Substitutions in a nanobody designed against a DUF2591 protein

The target is a DUF2591 domain-containing protein from Enterobacteriaceae.

Target sequence: MKVKTSQLTGRQLDFATAVSIGWGDGGYRERHLHILPEYTTGWMECGGVLTEFITGLALHNRKEHWIASALNGPSQVGKSPQEAICRAVVLARLGDEVDIPDELTN

Starting nanobody, numbered sequentially along the chain: QVQLVESGGGLVQAGGSLRLSCAASGFTFTAVPMYWYRQAPGKEREWVAAIGSDGSKTEYADSVKGRFTISRDNAKNTVYLQMNSLKPEDTAVYYCYVSFLGEYWGQGTQVTVSA

Predicted starting complex, target first:
């Protein structure tokens, strides 16, 4: 199923983030979904994404959300810093739509 | 640059144990899952085990489930494979693998299980 990058949340955004950094290119994605890292909720996992790809991260006090920028990509917003970081990287590396496995749509 | 270096292989009798290690460098180890594969002579490389980024989630091939345990030490950038109750069919070169902006394999470590 194709999902807009700006609409990705939770495990769908975790999946898109993993794909954006090369996860599963050897044809093993669907077999290993249960070990998919928790980029959107874990600072350990997201910290690696932050340090590799993000050029800006800020809290927008008046709108109470986070804004993240990746190199060569427009800013993305999220309710958490991890959500903004992940959306920014996914947009920059995969574009504005991502194919999400059916297992993650229910 | 990504480097993966396996160690701990050797010759062991059936029923024995070995512990493999894979030292990783050149990437953010804590951001990604890690994998063990193996390749027996004349066979295709096959997946053995996988471990999630924080070490809390693991998966195993059916042929090794209950006998092998994958673990990781994120402070040492190292992944391990504890192999117990070894069988002659476990004889193979064992490879550490990661996918992070590319696919990377270690040089492999030979495990030989004698009857």
């Amino acid at each position: 199923m194709k999902v807009k990058t700006s609409q990705l949340t939770g495990r769908q955004l975790d999946f898109a983030t993993a794909v954006s950094i090369g996860w599963g290119d050897g044809g093993y994605r669907e077999r290993h979904l249960h070990i998919l890292p928790e980029y959107t909720t874990g600072w350990m996992e997201c910290g690696g994404v932050l340090t590799e790809f993000i050029t800006g991260l800020a809290l927008h006090n008046r709108k109470e959300h986070w804004i993240a920028s990746a190199l060569n990509g427009p800013s993305q917003v999220g309710k958490s810093p991890q959500e903004a970081i992940c959306r920014a990287v996914v947009l920059a590396r995969l574009g504005d739509e991502v194919d999400i496995p059916d297992e993650l749509t229910n | 640059q990504v480097q993966l270096v396996e160690s701990g292989g050797g010759l062991v009798q059936a029923g024995g144990s070995l512990r493999l290690s894979c030292a990783a460098s050149g990437f953010t180890f804590t951001a990604v899952p890690m994998y063990w594969y193996r390749q027996a002579p004349g066979k295709e490389r096959e997946w053995v085990a996988a471990i999630g980024s924080d070490g809390s989630k693991t998966e195993y091939a059916d042929s090794v489930k209950g006998r092998f345990t994958i673990s990781r030490d994120n402070a040492k950038n190292t992944v391990y494979l504890q192999m117990n109750s070894l069988k002659p069919e476990d004889t193979a070169v064992y490879y550490c693998y990661v996918s992070f902006l590319g696919e990377y394999w270690g040089q492999g470590t030979q495990v030989t299980v004698s009857a």

All structures and outcomes here are predictions from a model, and none has been checked by experiment.

The first variant carries p.Pro33Ile in the binder's CDR1, and predicted affinity is about the same as for the starting design. Proline rests against target Trp23, Ile35 and Pro37, and isoleucine meets the same residues. This hydrophobic patch seems to accept either nonpolar side chain. The starting design remains the running best.

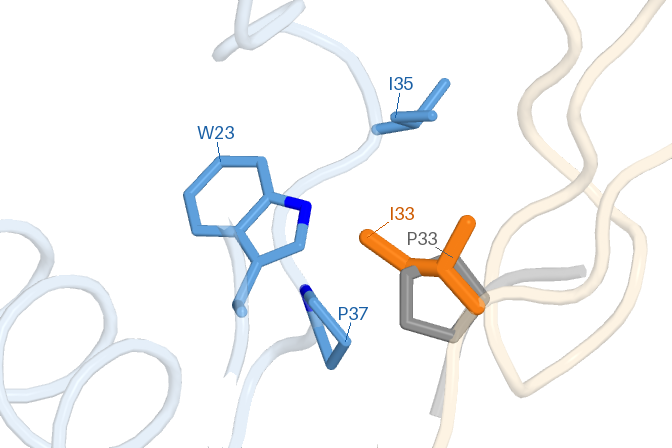
Binder p.Pro33Ile, with the old side chain in gray, the new one in orange, and target Trp23, Ile35 and Pro37 in blue. Dashes in these pictures mark polar contacts in a single prediction; a bond that most other predictions lack is treated as absent in the text.

With p.Ser53Thr in CDR2, the predicted effect is positive. Both serine and threonine lie against target Pro37 and Glu45 and hydrogen bond to Glu45, so the contacts do not explain the gain. The added methyl group may fill a little space or steady the hydroxyl. This variant becomes the running best, and Thr53 is carried forward.

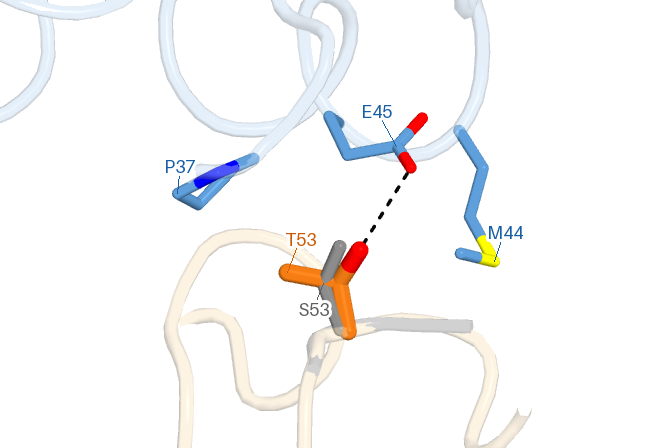
Binder p.Ser53Thr beside target Pro37, Met44 and Glu45.

The CDR1 substitution p.Tyr35Gly lowers predicted affinity. Tyrosine hydrogen bonds to target Trp23 and packs against Tyr28, His32 and Ile35, whereas glycine makes no lasting contact. Binder Val32 gains contact with target Trp23, and binder Ser99 bonds to the backbone of target Gly24, but these apparently do not make up for the surface left uncovered. The substitution is dropped.

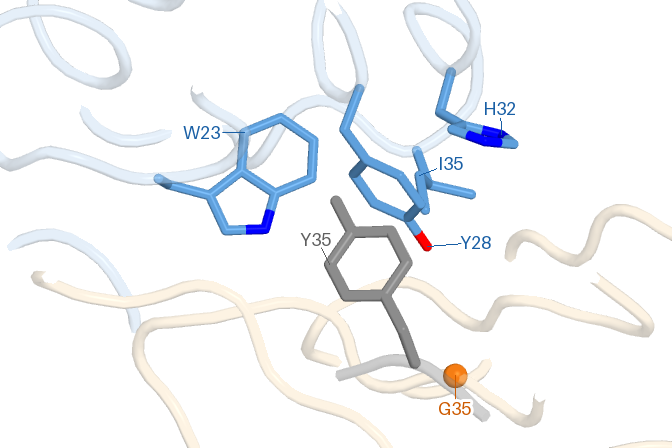
Binder p.Tyr35Gly with target Trp23, Tyr28, His32 and Ile35.

Combining p.Ala31Ile in CDR1 with p.Gly52Ala and p.Thr53Ser in CDR2 has a strongly negative predicted effect. Binder Ile31 keeps the backbone hydrogen bond to target Tyr39 and adds packing against Ile21, Glu45 and Gly48, while binder Thr28 loses target Gly48. The new Ala52 presses on target Ile35, which glycine only grazes. Ser53 still bonds to target Glu45 but no longer packs against it. Crowding at position 52 and reversal of the threonine gain are plausible causes, though this variant cannot separate them. None of the substitutions is kept.

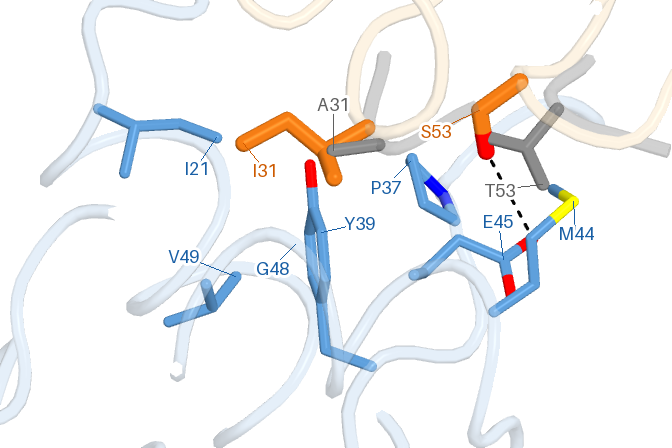
Binder p.Ala31Ile and p.Thr53Ser among target residues including Ile21, Pro37, Tyr39, Glu45 and Gly48.

For p.Ala50Leu in CDR2, predicted affinity is lower. Alanine hardly reaches target Ile35, while leucine packs against both His32 and Ile35. However, binder Tyr35 and Glu59 lose target Ile35, and framework Trp47 loses target His32. The larger side chain probably displaces neighbours that already cover this surface, a cost that new hydrogen bonds from binder Lys57 and Glu59 to target His34 do not seem to offset. Ala50 stays.

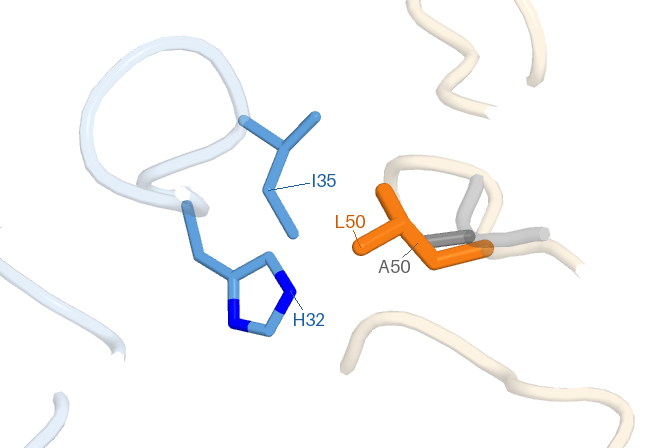
Binder p.Ala50Leu next to target His32 and Ile35.

A variant with p.Ile51Val and p.Asp54Thr in CDR2 and p.Leu101Ser in CDR3 leaves predicted affinity essentially unchanged. Binder positions 51 and 54 have at most marginal contact before and after. Ser101 gives up leucine's packing against target Ile21 but retains the backbone-to-backbone hydrogen bond to it, along with contact to target Phe53. Elsewhere, binder Phe100 gains target Phe53, while binder Pro33 and Glu59 lose target Trp23 and Ile35, respectively. A main-chain bond needs no particular side chain, which may explain the tolerance at 101. The running best stands.

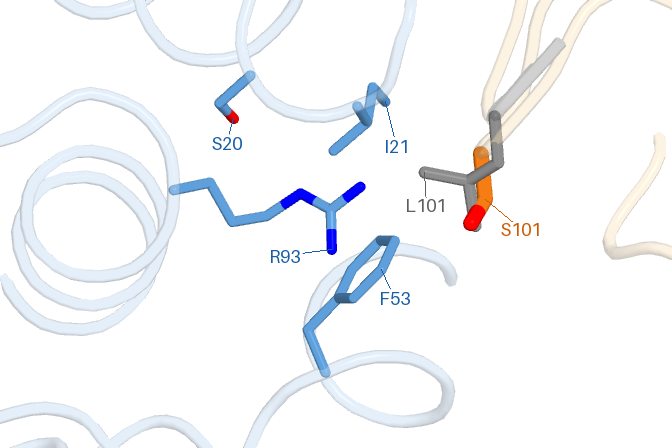
Binder p.Leu101Ser with target Ser20, Ile21, Phe53 and Arg93.

On its own, p.Ala31Ile has a neutral predicted effect. Isoleucine again adds contact with target Ile21, Glu45 and Gly48 and preserves the backbone bond to Tyr39, while binder Thr28 shifts its packing from target Gly48 to Glu52. The extra contact may be partly an exchange between neighbours, and the substitution is not adopted. This result suggests that the large loss in the earlier Ile31 variant involves its CDR2 substitutions.

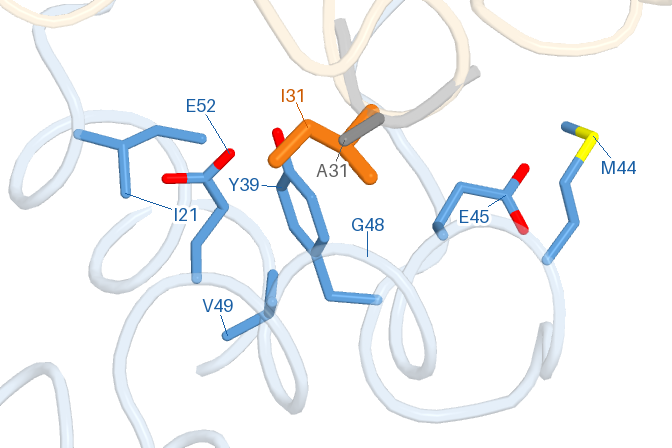
Binder p.Ala31Ile facing target residues including Ile21, Tyr39, Glu45 and Gly48.

Together, p.Val32Pro and p.Tyr35Asn in CDR1 and p.Glu59Asp in CDR2 give lower predicted affinity. Binder position 32 stays peripheral. Asn35 touches target Tyr28 but lacks tyrosine's bond to Trp23 and its packing against His32 and Ile35. The shorter Asp59 keeps the hydrogen bond to target His32 and contact with His34, but stops packing against His32 and Ile35. Binder Pro33 also loses target Ile35. Thinner coverage of this patch is a likely cause, with no single substitution isolated, and the variant is set aside.

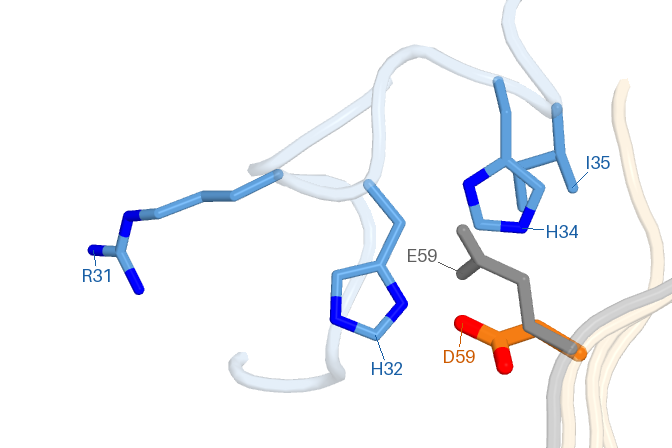
Binder p.Glu59Asp near target Arg31, His32, His34 and Ile35.

With p.Ser99Tyr in CDR3, predicted affinity holds level. Serine's hydrogen bond to the backbone of target Gly22 gives way to ring packing against Ile21, Gly22 and Trp23, and binder Pro33 loses its contact with that tryptophan. The gains and losses appear to cancel, so the running best keeps Ser99.

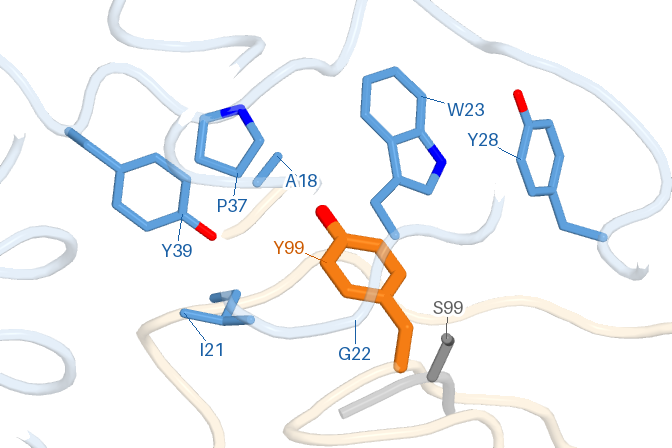
Binder p.Ser99Tyr with nearby target residues including Ile21, Gly22 and Trp23.

The predicted effect of p.Pro33Glu in CDR1 is negative. Glutamate retains proline's contacts with target Trp23, Ile35 and Pro37 and even adds a hydrogen bond to Trp23. Burying a carboxylate among these nonpolar groups means stripping water from it, which probably costs more than the bond returns. The substitution is not kept.

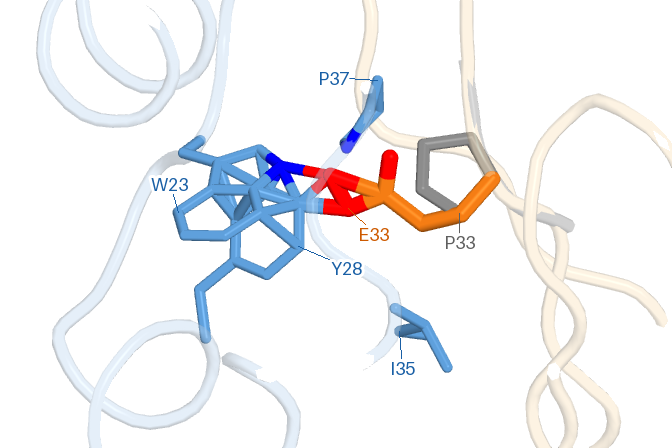
Binder p.Pro33Glu amid target Trp23, Tyr28, Ile35 and Pro37.

Introducing p.Ile51Gly and p.Glu59Asn in CDR2 with p.Leu101Asn in CDR3 makes no appreciable difference to predicted affinity. Binder position 51 loses only a glancing contact. Asn59 exchanges glutamate's contacts with target His32, His34 and Ile35 for a hydrogen bond to the backbone of target Arg31. Asn101 stops packing against target Ile21, but keeps the main-chain bond to it, still touches target Phe53 and bonds to target Arg93. Positions 59 and 101 seem adaptable, although opposing effects could be hidden in the combination. The running best is unchanged.

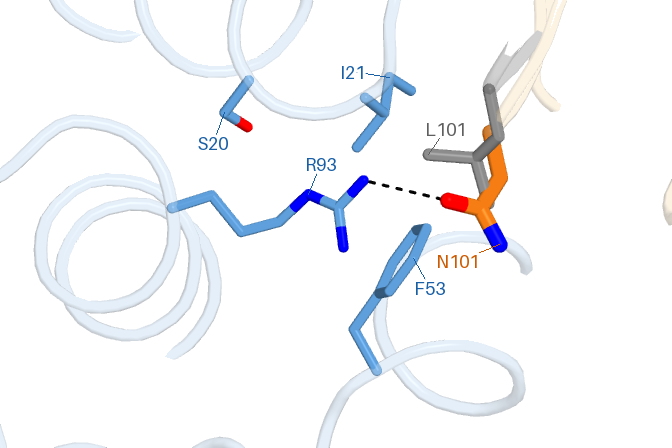
Binder p.Leu101Asn alongside target Ser20, Ile21, Phe53 and Arg93.

When p.Tyr35Met in CDR1 is joined by p.Gly52Tyr and p.Thr53Ala in CDR2, predicted affinity is much lower. The binder cannot be placed reliably on the target, so its new contacts are unknown. The substitutions remove the hydroxyls that bond to target Trp23 and Glu45 and put a bulky ring where glycine lies close to target Ile35. Any of these could contribute, and all are discarded.

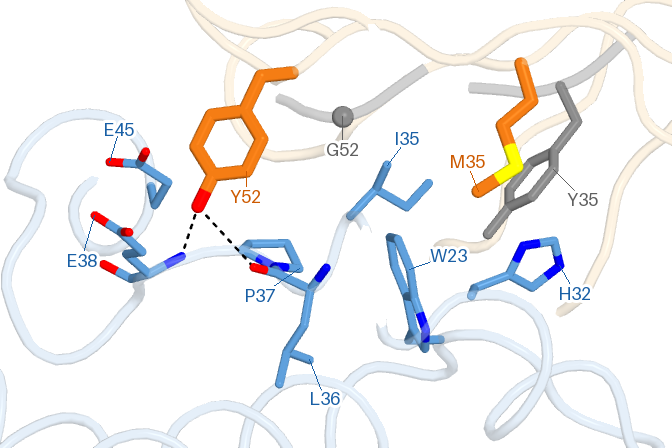
Binder p.Tyr35Met and p.Gly52Tyr with target residues including Trp23, His32, Ile35, Pro37 and Glu45.

The CDR1 substitution p.Thr30Gly is neutral in its predicted effect. Threonine packs against target Met44, whereas glycine only brushes Met44 and Glu45, and binder Ala31 picks up contact with target Glu45. The threonine contact appears to be either minor or easily compensated. Thr30 remains in the running best.

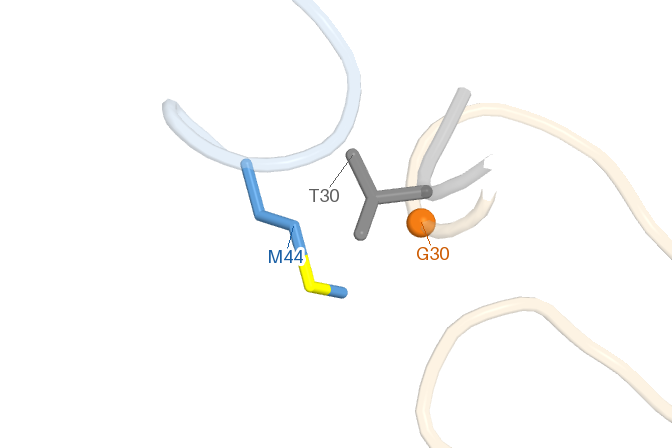
Binder p.Thr30Gly beside target Met44.

A variant spanning the three loops, with p.Thr30Ser, p.Asp54Tyr and p.Phe100Trp, has about the same predicted affinity as the running best. Binder Ser30 maintains contact with target Met44, and Trp100 meets target Ile21 and Glu52 just as phenylalanine does. Tyr54 reaches further than aspartate, packing against target Met44 and Glu45 and hydrogen bonding to the latter, while binder Glu59 loses target Ile35. The larger rings bring no evident net benefit in this combination, which is not carried forward.

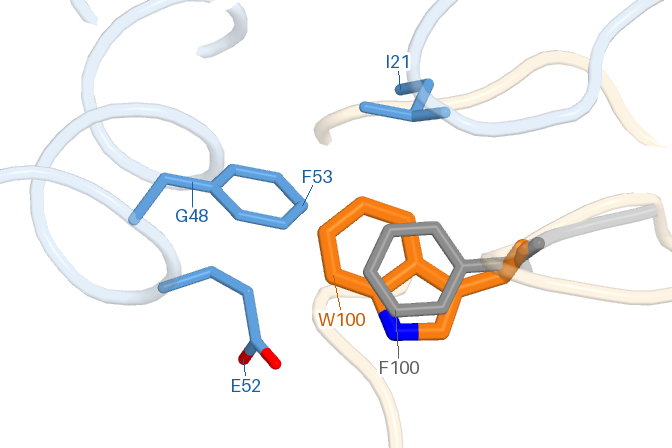
Binder p.Phe100Trp with target Ile21, Gly48, Glu52 and Phe53.

After p.Thr58Asp in CDR2, predicted affinity scarcely moves. Both residues only skim target His34 and Ile35, so the new charge probably stays in contact with water and has little influence on the interface. The substitution is not retained.

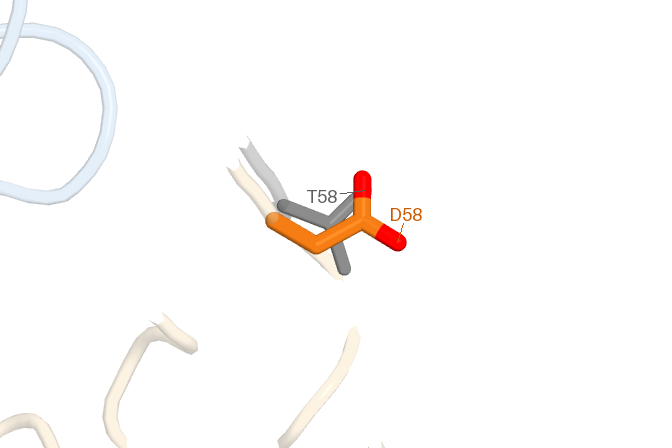
Binder p.Thr58Asp, with no target residue near enough to be drawn.

The combination of p.Ala31Ile in CDR1 with p.Asp54Asn and p.Thr58Ser in CDR2 gives higher predicted affinity. Ile31 again adds packing against target Ile21, Glu45 and Gly48 while keeping its backbone bond to Tyr39. Binder Phe100 gains target Phe53, and binder Thr28 loses target Gly48. Asn54 and Ser58 have only faint contacts, but asparagine removes a negative charge near target Glu45, which may relieve repulsion. Since p.Ala31Ile alone is neutral, the gain seems to need at least one of its companions. All three join Thr53 in the new running best.

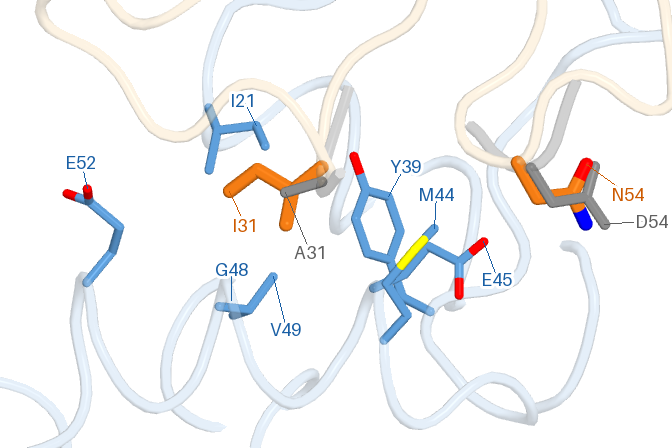
Binder p.Ala31Ile and p.Asp54Asn near target residues including Ile21, Tyr39, Met44, Glu45 and Gly48.

For p.Val32Ala in CDR1, p.Gly52Leu in CDR2 and p.Phe100Trp in CDR3, the predicted effect is strongly negative. No dependable arrangement of the complex emerges. In the running best, Val32 and Gly52 lie at the limit of contact with target Ile21 and Ile35, respectively, and Phe100 packs against target Ile21, Glu52 and Phe53. Tryptophan at 100 is tolerated in an earlier combination, whereas each variant replacing Gly52 fares very poorly. Lack of room at 52 is therefore a reasonable inference, though that change is not isolated. The running best stays as it is.

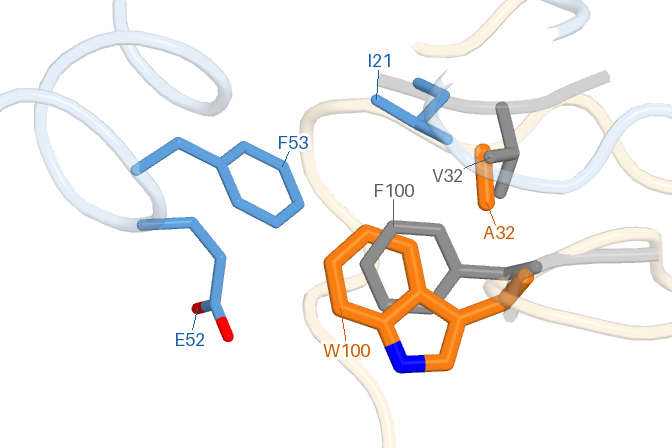
Binder p.Phe100Trp and p.Val32Ala with target Ile21, Glu52 and Phe53.

With p.Pro33Ile and p.Tyr35Val in CDR1 and p.Ile51Val in CDR2, predicted affinity is higher. Val35 gives up tyrosine's hydrogen bond to target Trp23 and only grazes target Tyr28 and His32. Ile33 now packs against both of those residues, in addition to target Trp23, Ile35 and Pro37, while Val51 stays marginal. Binder Thr28, Trp47 and Tyr97 gain target Gly48, Arg31 and Tyr28, respectively. Binder Lys57 and Glu59 lose target His34, and the lysine's salt bridge to target Glu38 disappears. Since p.Pro33Ile alone is neutral in the starting design, the smaller residue at 35 may let isoleucine take over surface that tyrosine covered, although the individual contributions are unresolved. This variant becomes the running best.

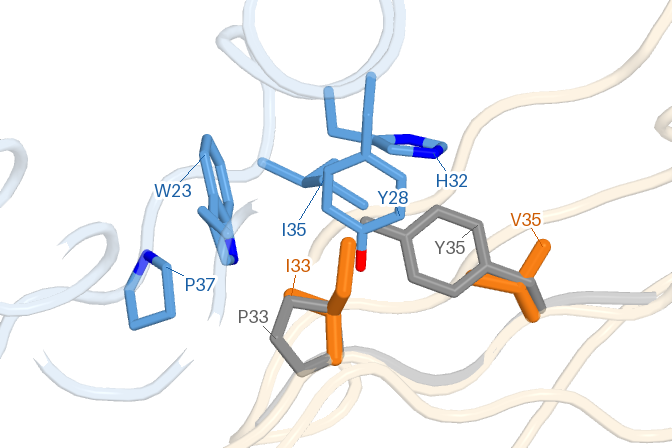
Binder p.Pro33Ile and p.Tyr35Val against target Trp23, Tyr28, His32, Ile35 and Pro37.

That variant is the best overall, with a confidently modelled interface and much higher predicted affinity than the starting design. It carries p.Ala31Ile, p.Pro33Ile, p.Tyr35Val, p.Ile51Val, p.Ser53Thr, p.Asp54Asn and p.Thr58Ser.

Final sequence: QVQLVESGGGLVQAGGSLRLSCAASGFTFTIVIMVWYRQAPGKEREWVAAVGTNGSKSEYADSVKGRFTISRDNAKNTVYLQMNSLKPEDTAVYYCYVSFLGEYWGQGTQVTVSA

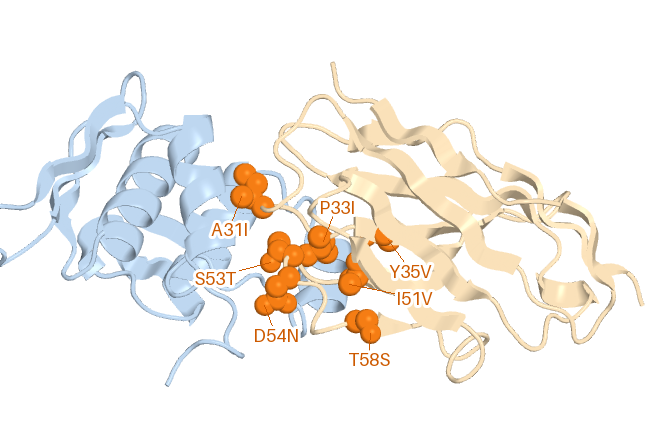
The whole final complex, with the target in pale blue, the binder in pale orange and side chains that differ from the start as orange spheres.

The predictions favor a binder that covers the target patch of Trp23, Tyr28, His32, Ile35 and Pro37 with largely nonpolar side chains. Binder positions 33 and 35 appear to share this task and are best considered together. Proline with tyrosine serves, and the best design pairs isoleucine with valine, flanked by binder Trp47 and Tyr97. Near target Glu45, threonine is preferred to serine at binder position 53. The best design also has a neutral asparagine at 54 and an isoleucine at 31, which packs against target Ile21, Glu45, Gly48 and Val49, though these two help only as part of a combination.

Hydrogen bonds involving backbone atoms link binder 31 to target Tyr39, binder 99 to target Gly22 and binder 101 to target Ile21, while binder Thr28 and an aromatic residue at 100 meet target Glu52. Binder positions 30, 51, 58, 59, 99 and 101 each accept more than one side chain. The predictions disfavor a negative charge at 33, leucine in place of the small Ala50, and removal of Tyr35 without a neighbour to cover its surface. They also point toward keeping glycine at 52, since every combination with a larger residue there has much lower predicted affinity.